The site on this target, a bacterial toxin 50 domain-containing protein from Bacillota, poses a mixed chemical problem. It is made of loops in which aromatic and branched hydrophobic side chains lie among charged and polar ones. A binder has to cover greasy surface without leaving the polar groups it buries short of partners.

The target sequence is: MNIDIKDNNRKSDILEYRKIVDILGVEKSPISWAEFQDLKYNDVEKYEKLVDKTFIQNKFNAGEWLDKVNPEKQARHIQSTVEKGKSYFFDDVDVEALYDKYKTTGRLRKNRDGSRTFKENINLPVGQHLGIDIYTVKEINGMTIHYSKTGVHIVPLYYKEK

The starting binder is a nanobody (VHH): QVQLVESGGGLVQPRGSLRLSCAASGFLSRLPLVSWYRQAPGKEREMVSTILIKDGRTNYSDSVKGRFTISRDNAKNTVYLHMNSLKPEDTAVYYCNAPRGTTDPWGQGTQVTVSS

Here is the predicted structure of the unmutated complex.
């Protein structure tokens, strides 16, 4: 989309909208200019999640990230094969199903410069008995998805609640 | 599946001590963790202490920190809760539980009564 910079349009908004297209390497944004303005000014959380989801999908489409759990990496966080000192999922937990259900639904961690990282934070419903956070000695209520070219792994954890 | 059975409750004077036992019907080492909970009349069940069976790491609620000690004896397939400096507020039915390792998540429990 070609958007004129006019006195009544915010220059920073036009630049931000163009940045989405440039980052994704596509001719048009996955959201319209009107959608961008509406989400940015009326529901910033939904906007941020949409951008993060699109960023992840582009990494999959470009072949930079593999949309598949890497069993070797994941074994470091599975009860029977866990590395010493690491948190883990119980052996009967279907980690691939968890990944498929929750991928792209959370928020990507950002570097200090605002650029997105390869780590996505996911909250999990309580009471599912999915795993152990060995640092807090509590059953987990969340996980972090680590994306990579050779596949993903998910790291279980307990987010402290207020 | 492993069953956990609580025992060792009773009537005790304030500032007294008591040891509760949580006996497993099979190998304790098959469980990832064991937790003690308690429930006083009219109150919600609350976590008291947890032990990770594999490495022995423990966690305690703030209300019992420094007074209670959780431990395990894998040879006897038993987890213990050593209760010291008991207070009337500790009066409750005490339960032990483990995720994904028991056929009945809550047994009958064992009554601890701290008299005034």
């Amino acid at each position: 989309m070609n958007i004129d910079i006019k006195d009544n349009n915010r220059k920073s908004d036009i630049l931000e909208y163009r940045k989405i297209v440039d980052i994704l390497g596509v001719e048009k944004s996955p959201i319209s200019w009107a959608e961008f303005q509406d989400l940015k000014y009326n529901d910033v959380e939904k906007y941020e999640k949409l951008v993060d989801k699109t960023f992840i999908q582009n990494k999959f489409n470009a072949g930079e990230w593999l949309d598949k759990v890497n069993p070797e990496k994941q074994a470091r966080h599975i009860q029977s094969t866990v590395e010493k000192g690491k948190s883990y999922f119980f052996d009967d937990v279907d980690v691939e199903a968890l990944y498929d259900k929750y991928k792209t639904t959370g928020r990507l961690r950002k570097n200090r410069d605002g650029s997105r990282t390869f780590k996505e934070n996911i909250n999990l419903p309580v009471g599912q008995h999915l795993g152990i956070d060995i640092y807090t000695v509590k059953e987990i209520n969340g996980m972090t998805i680590h994306y990579s070219k050779t596949g993903v792994h998910i790291v279980p954890l307990y987010y402290k609640e207020k | 599946q492993v069953q956990l059975v609580e025992s060792g409750g009773g009537l005790v004077q304030p500032r007294g001590s008591l040891r509760l036992s949580c006996a497993a019907s099979g190998f304790l080492s098959r469980l990832p963790l064991v937790s003690w909970y308690r429930q006083a009349p009219g109150k919600e069940r609350e976590m008291v202490s947890t032990i990770l069976i594999k490495d022995g790491r423990t966690n305690y609620s703030d209300s019992v920190k420094g007074r209670f000690t959780i431990s395990r004896d894998n040879a006897k397939n038993t987890v213990y809760l050593h209760m010291n400096s008991l207070k009337p507020e500790d009066t409750a039915v005490y339960y032990c539980n483990a995720p994904r390792g028991t056929t009945d998540p809550w047994g009958q429990g064992t009554q601890v009564t701290v008299s005034s």

All structures and outcomes here are computed, and none has been checked at the bench. Numbering runs sequentially along each chain, not by an antibody scheme. Edits always refer to the binder, and each mutant is built on and compared with the best design so far, initially the starting nanobody.

## Mutant 1: Pro32Tyr/Lys54Tyr/Arg57Trp

Three aromatics go in together. Pro32 in CDR1 rests against the target's Phe90, while in CDR2 Lys54 has no lasting partner and Arg57 hydrogen-bonds to the backbone of target Ile134. Predicted affinity decreases sharply. No reliable bound arrangement emerges, perhaps because the rings crowd the interface or the arginine's hydrogen bond is missed.

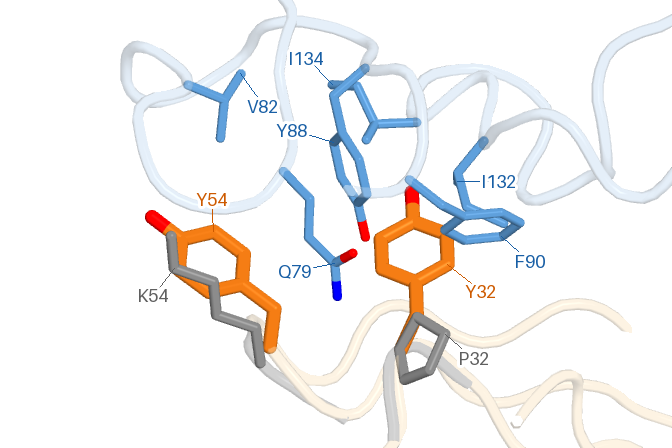
Pro32Tyr and Lys54Tyr are overlaid on the earlier complex, with old side chains gray, new ones orange, and target residues including Tyr88 and Phe90 blue. The close-ups each come from a single predicted structure, whose polar contacts are dashed; the discussion ignores those that don't recur across predictions.

## Mutant 2: Leu33Ser/Leu52Ile

Both leucines touch the target's Ile132, and Leu52 also reaches its Ile134 and Val137. With serine and isoleucine in their places, the modelled interaction gets much weaker. The nanobody can no longer be placed with certainty. Serine probably gives up hydrophobic coverage, and isoleucine's branching nearer the backbone may fit the patch differently.

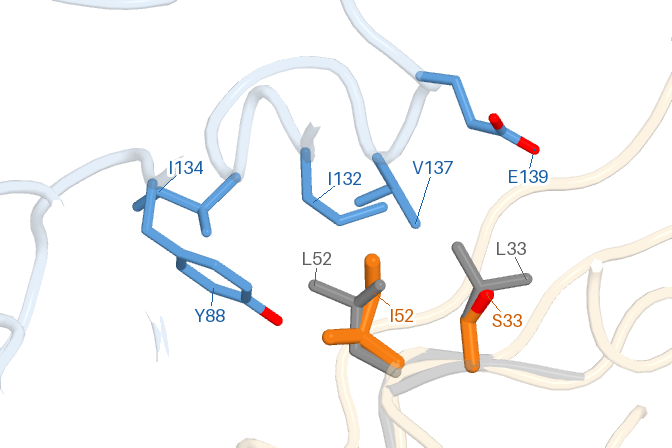
Leu33Ser and Leu52Ile are superimposed on the earlier complex near target Ile132, Ile134 and Val137.

## Mutant 3: Pro32Gln/Arg100Ser

Pro32 and the CDR3 residue Arg100 both lean on target Phe90. Arg100 also forms a salt bridge with the target's Asp92 and hydrogen-bonds to its backbone at Gln128 and His129. Computed binding goes down steeply, leaving no trustworthy complex. Serine is short and uncharged, so losing the arginine's polar network is a likely cause, though this pair cannot separate the edits.

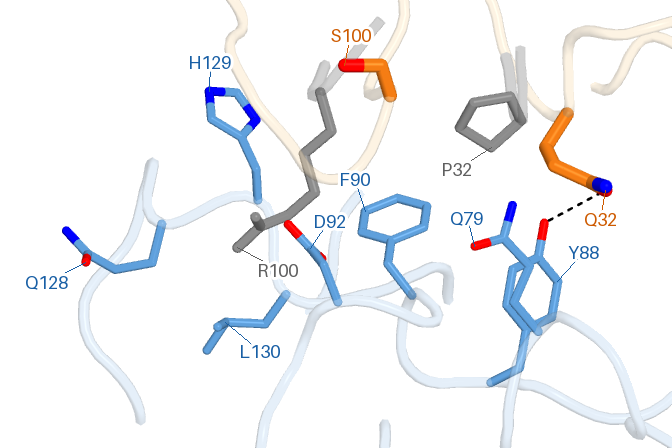
Pro32Gln and Arg100Ser appear with target Phe90, Asp92, Gln128 and His129.

## Mutant 4: Thr50Val/Pro99Ile

Thr50 in CDR2 meets target Val137, and Pro99 in CDR3 sits against target Phe90, His129 and Glu139. Making both more hydrophobic is computed to be strongly unfavorable. The new contacts are uncertain, but removing proline's ring could loosen CDR3, and valine lacks threonine's hydroxyl for hydrogen bonding.

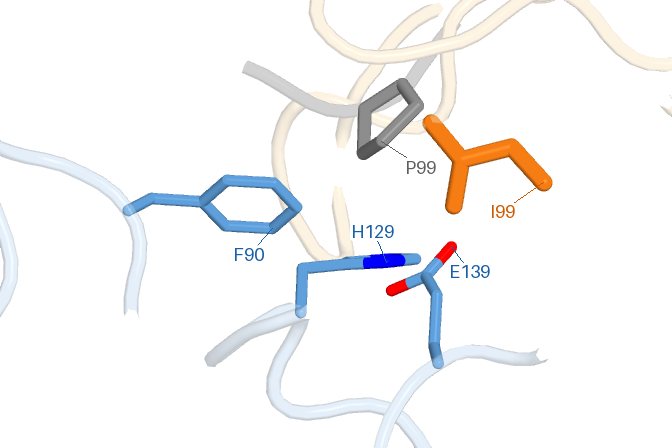
Pro99Ile is laid over the earlier complex beside target Phe90, His129 and Glu139.

## Mutant 5: Lys54Phe/Arg57Thr

These edits remove two positive charges from CDR2, where Lys54 makes no steady contact and Arg57 bonds to the backbone of target Ile134. The mutant underperforms badly in silico and finds no convincing orientation. Threonine may be too short to reach that backbone, although the phenylalanine could also contribute.

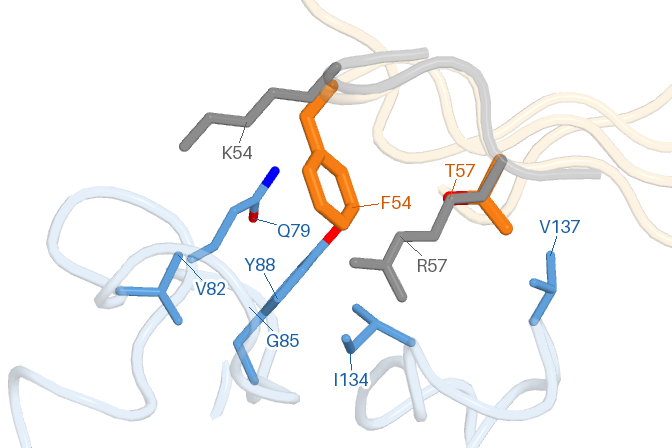
Lys54Phe and Arg57Thr are mapped onto the earlier complex with target Val82, Tyr88 and Ile134.

## Mutant 6: Leu52Gln/Lys54Asp/Asn59His

Leu52 covers the target's Ile132, Ile134 and Val137, Asn59 touches the same valine, and Lys54 is unengaged. There is a large decrease in predicted affinity, with no dependable structure to inspect. A polar amide plausibly suits that hydrophobic cluster poorly, but the other edits may share responsibility.

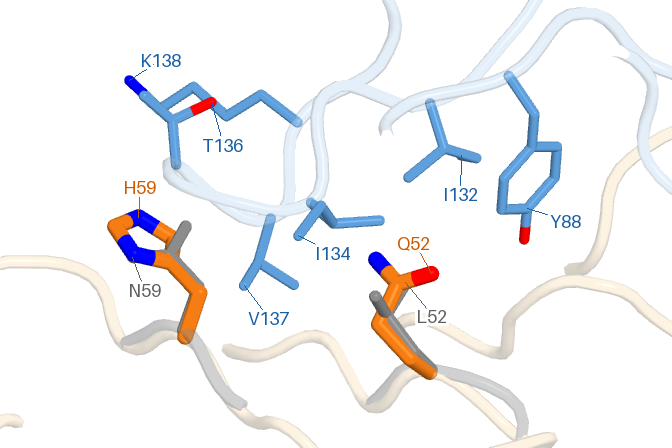
Leu52Gln and Asn59His are overlaid on the earlier complex near target Ile132, Ile134, Thr136 and Val137.

## Mutant 7: Leu31Thr/Lys54Gly/Gly101Phe

One residue changes in each CDR, and none of the three originals touches the target consistently. Computed binding goes up, and this becomes the best design so far.

The replacements make no steady contacts either, but the interface shifts elsewhere. Binder Leu33 now reaches target Val137 and Lys138, and binder Thr50 hydrogen-bonds to that valine's backbone. Meanwhile, binder Leu52 and Arg100 ease away from target Ile132 and Asp92 respectively, although the salt bridge survives. The benefit is probably indirect, through how the loops settle, and cannot be assigned to one edit.

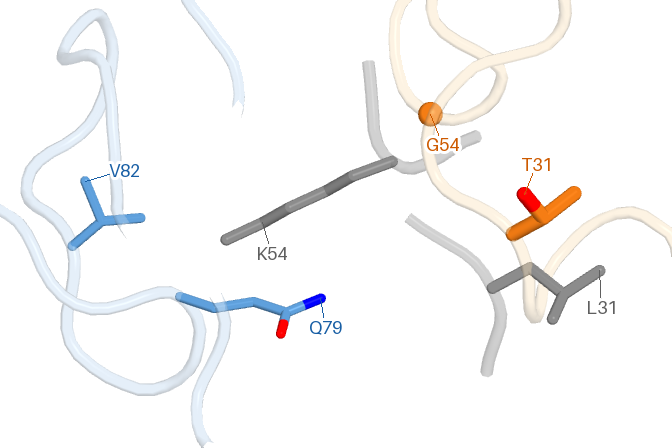
Leu31Thr and Lys54Gly are shown with target Gln79 and Val82.

## Mutant 8: Leu33Glu/Thr58Ser/Arg100Asn

Leu33 lies against target Ile132, Val137 and Lys138, and Thr58 just grazes the valine. Arg100 engages target Phe90, Asp92 and His129. The modelled interaction becomes far weaker, and its geometry is unresolved. A carboxylate facing hydrophobic side chains and the loss of a salt bridge are both plausible costs.

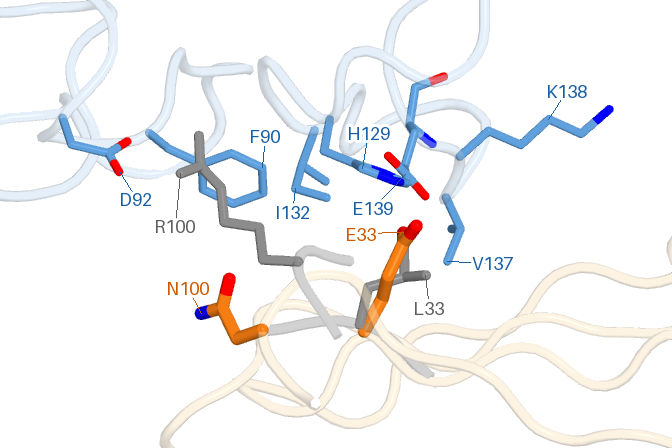
Leu33Glu and Arg100Asn are superimposed on the earlier complex with target Phe90, Asp92, Ile132 and Val137.

## Mutant 9: Arg30Ser/Thr31Leu/Arg100Ser

Arg30 and Thr31 have no regular partners, whereas Arg100 pairs with target Asp92 and bonds to the backbone of target His129. In silico, this combination underperforms by a wide margin. No clear binding mode remains. Suspicion falls on position 100, the only one of the three with steady contacts to lose.

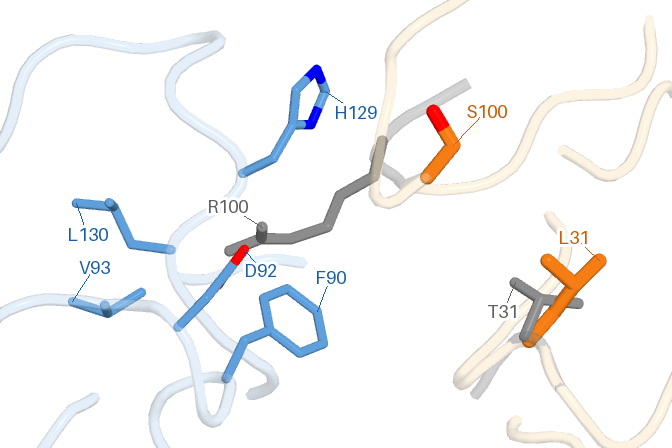
Thr31Leu and Arg100Ser are laid over the earlier complex with target Phe90, Asp92 and His129.

## Mutant 10: Leu33Phe

A larger, flat hydrophobe replaces the leucine that touches target Ile132, Val137 and Lys138. Predicted affinity decreases.

The ring keeps target Ile132 and gains Phe90, but leaves Val137 and Lys138. Binder Thr50 and Asn59 lose their hydrogen bonds to the target backbone, and binder Pro99 parts from target Glu139. Binder Arg57, Asn59 and Phe101 pick up contacts with target Ile134, Lys138 and Phe90 respectively, apparently without compensating. Shape seems to matter here as well as hydrophobicity.

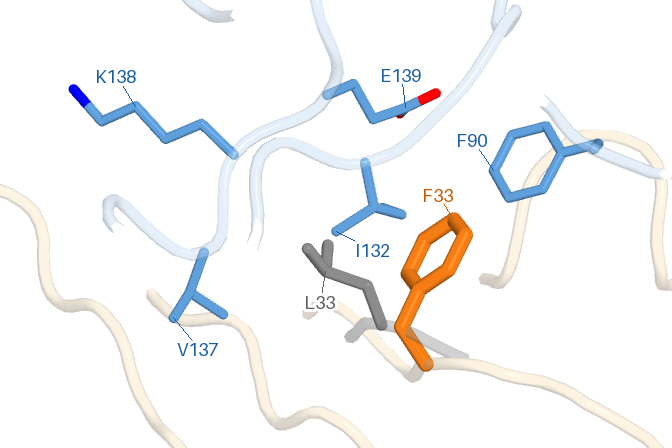
Leu33Phe is drawn among target Phe90, Ile132, Val137 and Lys138.

## Mutant 11: Asp104Asn

This edit neutralizes a CDR3 aspartate that has no persistent contact with the target. Computed binding is essentially unchanged, and the edit is not kept. Asparagine finds no partner either, suggesting that this charge matters little to the interface.

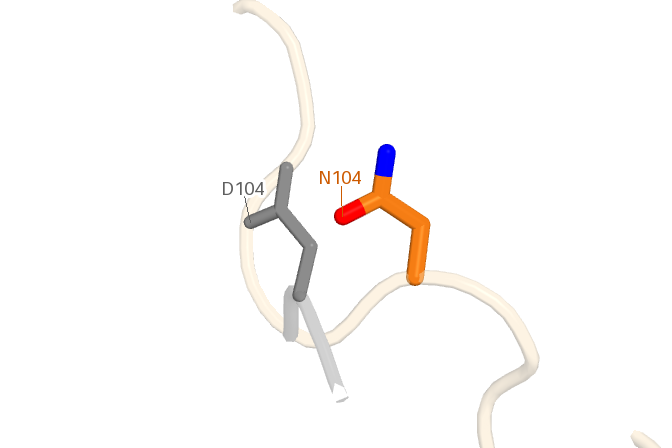
Asp104Asn is shown with the old binder overlaid on the new complex and no target residue near enough to draw.

## Mutant 12: Pro32Leu/Thr58Pro

One proline is removed and another introduced. Pro32 contacts target Phe90 and Ile132, while Thr58 only brushes target Val137. The pair is computed to be highly unfavorable.

Leu32 has no stable contact, Pro58 still skims the valine, and binder Thr31 gains a backbone hydrogen bond to target Tyr88. These changes hardly explain so large a drop. Proline lacks a backbone NH and might distort the strand between binder Arg57 and Asn59.

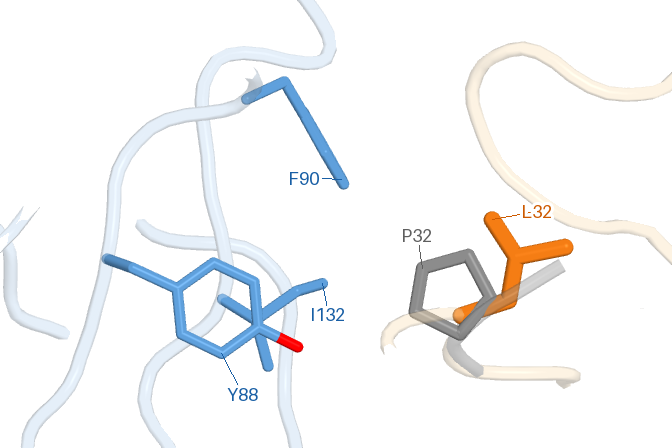
Pro32Leu appears beside target Tyr88, Phe90 and Ile132.

## Mutant 13: Leu52Phe/Arg100Asn

Leu52 nestles against target Ile134 and Val137, and Arg100 supplies the salt bridge to target Asp92. Predicted affinity falls a long way, and no credible complex results. Asparagine cannot replace the charge, and phenylalanine may be too bulky for the leucine's space.

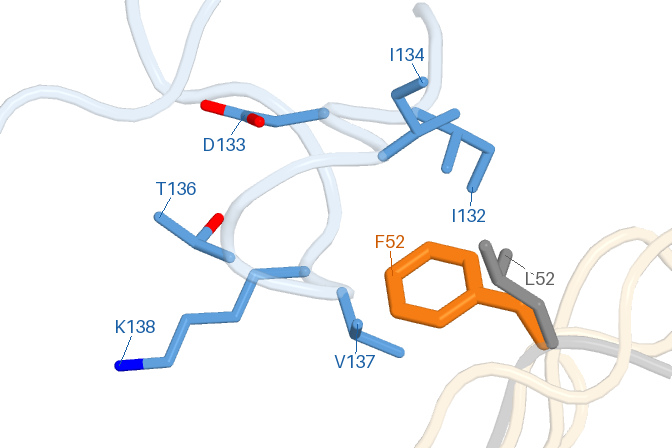
Leu52Phe is mapped onto the earlier complex near target Ile132, Ile134 and Val137.

## Mutant 14: Leu52Phe/Arg57Gly/Pro99Ala

Leu52 touches target Ile134 and Val137, Arg57 bonds to that isoleucine's backbone, and Pro99 meets target His129 and Glu139. The modelled interaction weakens greatly, leaving the nanobody's placement uncertain. Glycine and alanine offer less contact surface and probably make two loops floppier, on top of any crowding from the ring.

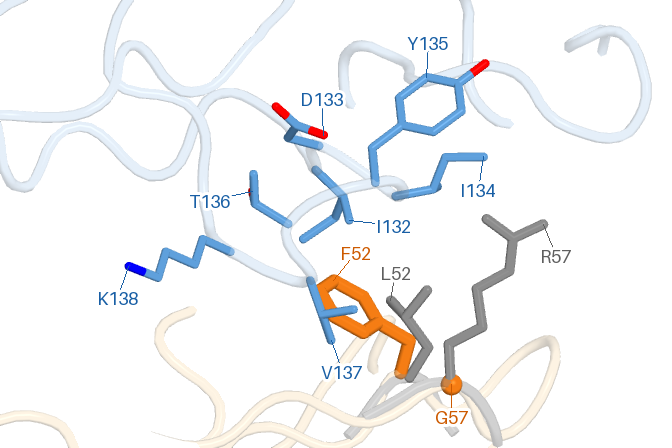
Leu52Phe and Arg57Gly are overlaid on the earlier complex beside target Ile134, Tyr135 and Val137.

## Mutant 15: Arg100Ser

Only Arg100 changes. It lies along target Phe90 and His129, bonds to the histidine's backbone and pairs with target Asp92. Computed binding goes down drastically, with no well-defined complex. This edit alone is therefore enough for a large predicted loss, probably because serine has neither the reach nor the charge. The companion edits in mutants 3 and 9 need not have been harmful.

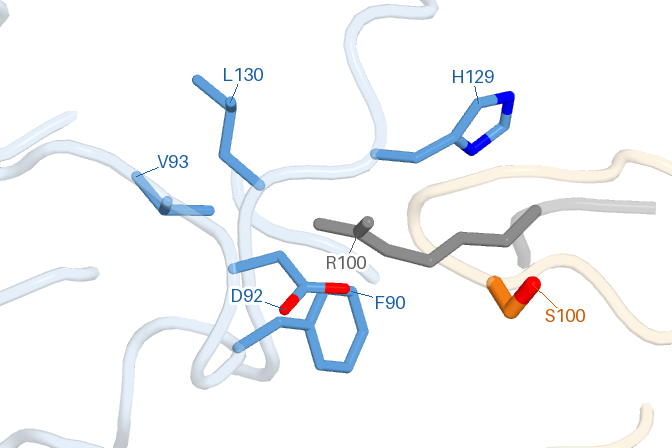
Arg100Ser is shown with target Phe90, Asp92 and His129.

## Mutant 16: Pro32Leu

The proline against target Phe90 and Ile132 becomes leucine, this time with binder Thr58 intact. Predicted affinity increases, and the edit is carried forward.

Leu32 itself only grazes target Tyr88. Its neighbor Thr31, however, now touches and hydrogen-bonds to target Gln79 and makes a backbone hydrogen bond to Tyr88, while binder Leu52 and Asn59 lose contact with target Val137. Releasing proline's constraint may let CDR1 settle against this edge of the site. The result also points to Thr58Pro as the liability in mutant 12.

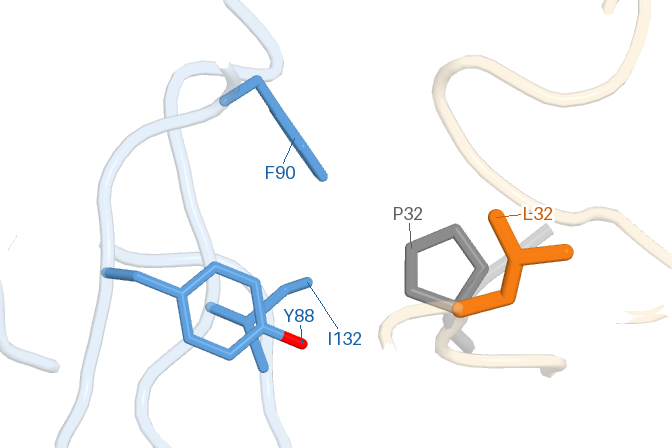
Pro32Leu is drawn with target Tyr88, Phe90 and Ile132.

## Mutant 17: Leu32Gln/Arg100Lys

Leu32 makes glancing contact with target Tyr88, and Arg100 holds target Phe90, Asp92 and His129. This mutant outperforms the best design so far in silico, and both edits are kept.

Gln32 touches the tyrosine just as lightly. Lys100 preserves the arginine's packing, its salt bridge and its hydrogen bond to the target His129 backbone, as a long, positive side chain can. The unchanged contacts suggest why the swaps are tolerated, but they do not explain the gain or show which edit provides it.

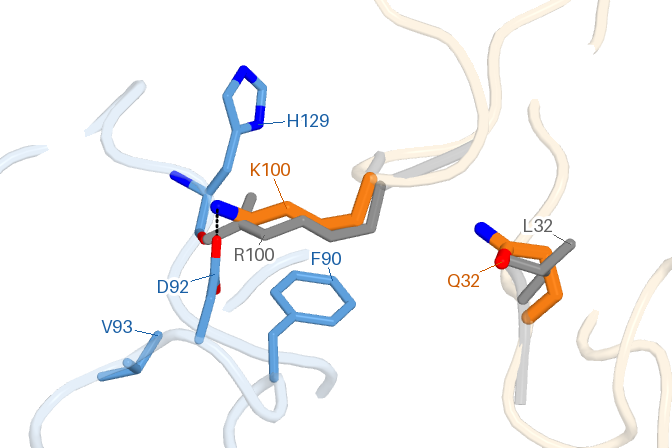
Leu32Gln and Arg100Lys appear with target Phe90, Asp92 and His129.

## The resulting design and what the target favors

Mutant 17 is the overall best, carrying Leu31Thr/Pro32Gln/Lys54Gly/Arg100Lys/Gly101Phe. Its computed binding is far better than that of the starting nanobody, though confidence in the predicted interface is only moderate.

Its sequence is: QVQLVESGGGLVQPRGSLRLSCAASGFLSRTQLVSWYRQAPGKEREMVSTILIGDGRTNYSDSVKGRFTISRDNAKNTVYLHMNSLKPEDTAVYYCNAPKFTTDPWGQGTQVTVSS

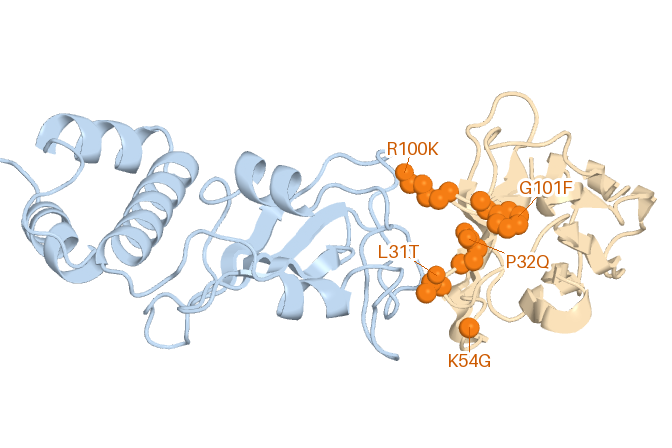
The whole final complex is shown with the target pale blue, the binder pale orange and side chains that differ from the start as orange spheres.

The predictions most clearly favor a long, positive side chain at binder position 100, pairing with target Asp92 while lying against Phe90 and His129. Lysine and arginine both serve, whereas every mutant with serine or asparagine there fares far worse. Next door, binder Pro99 covers target Phe90 and Glu139.

Over the target's Ile132, Ile134 and Val137, the models favor keeping binder Leu33 and Leu52, with Arg57 alongside and with Thr50 and Asn59 hydrogen-bonding to the target backbone. Of these positions and Pro99, only 33 is changed on its own, so the other preferences are less certain. In CDR1, leucine or glutamine is favored over proline at 32, apparently freeing Thr31 to engage target Gln79 and Tyr88.

The predictions argue against a short, neutral residue at 100 and phenylalanine at 33, and more tentatively against proline at 58 and polar or bulkier replacements for the leucines on the hydrophobic patch.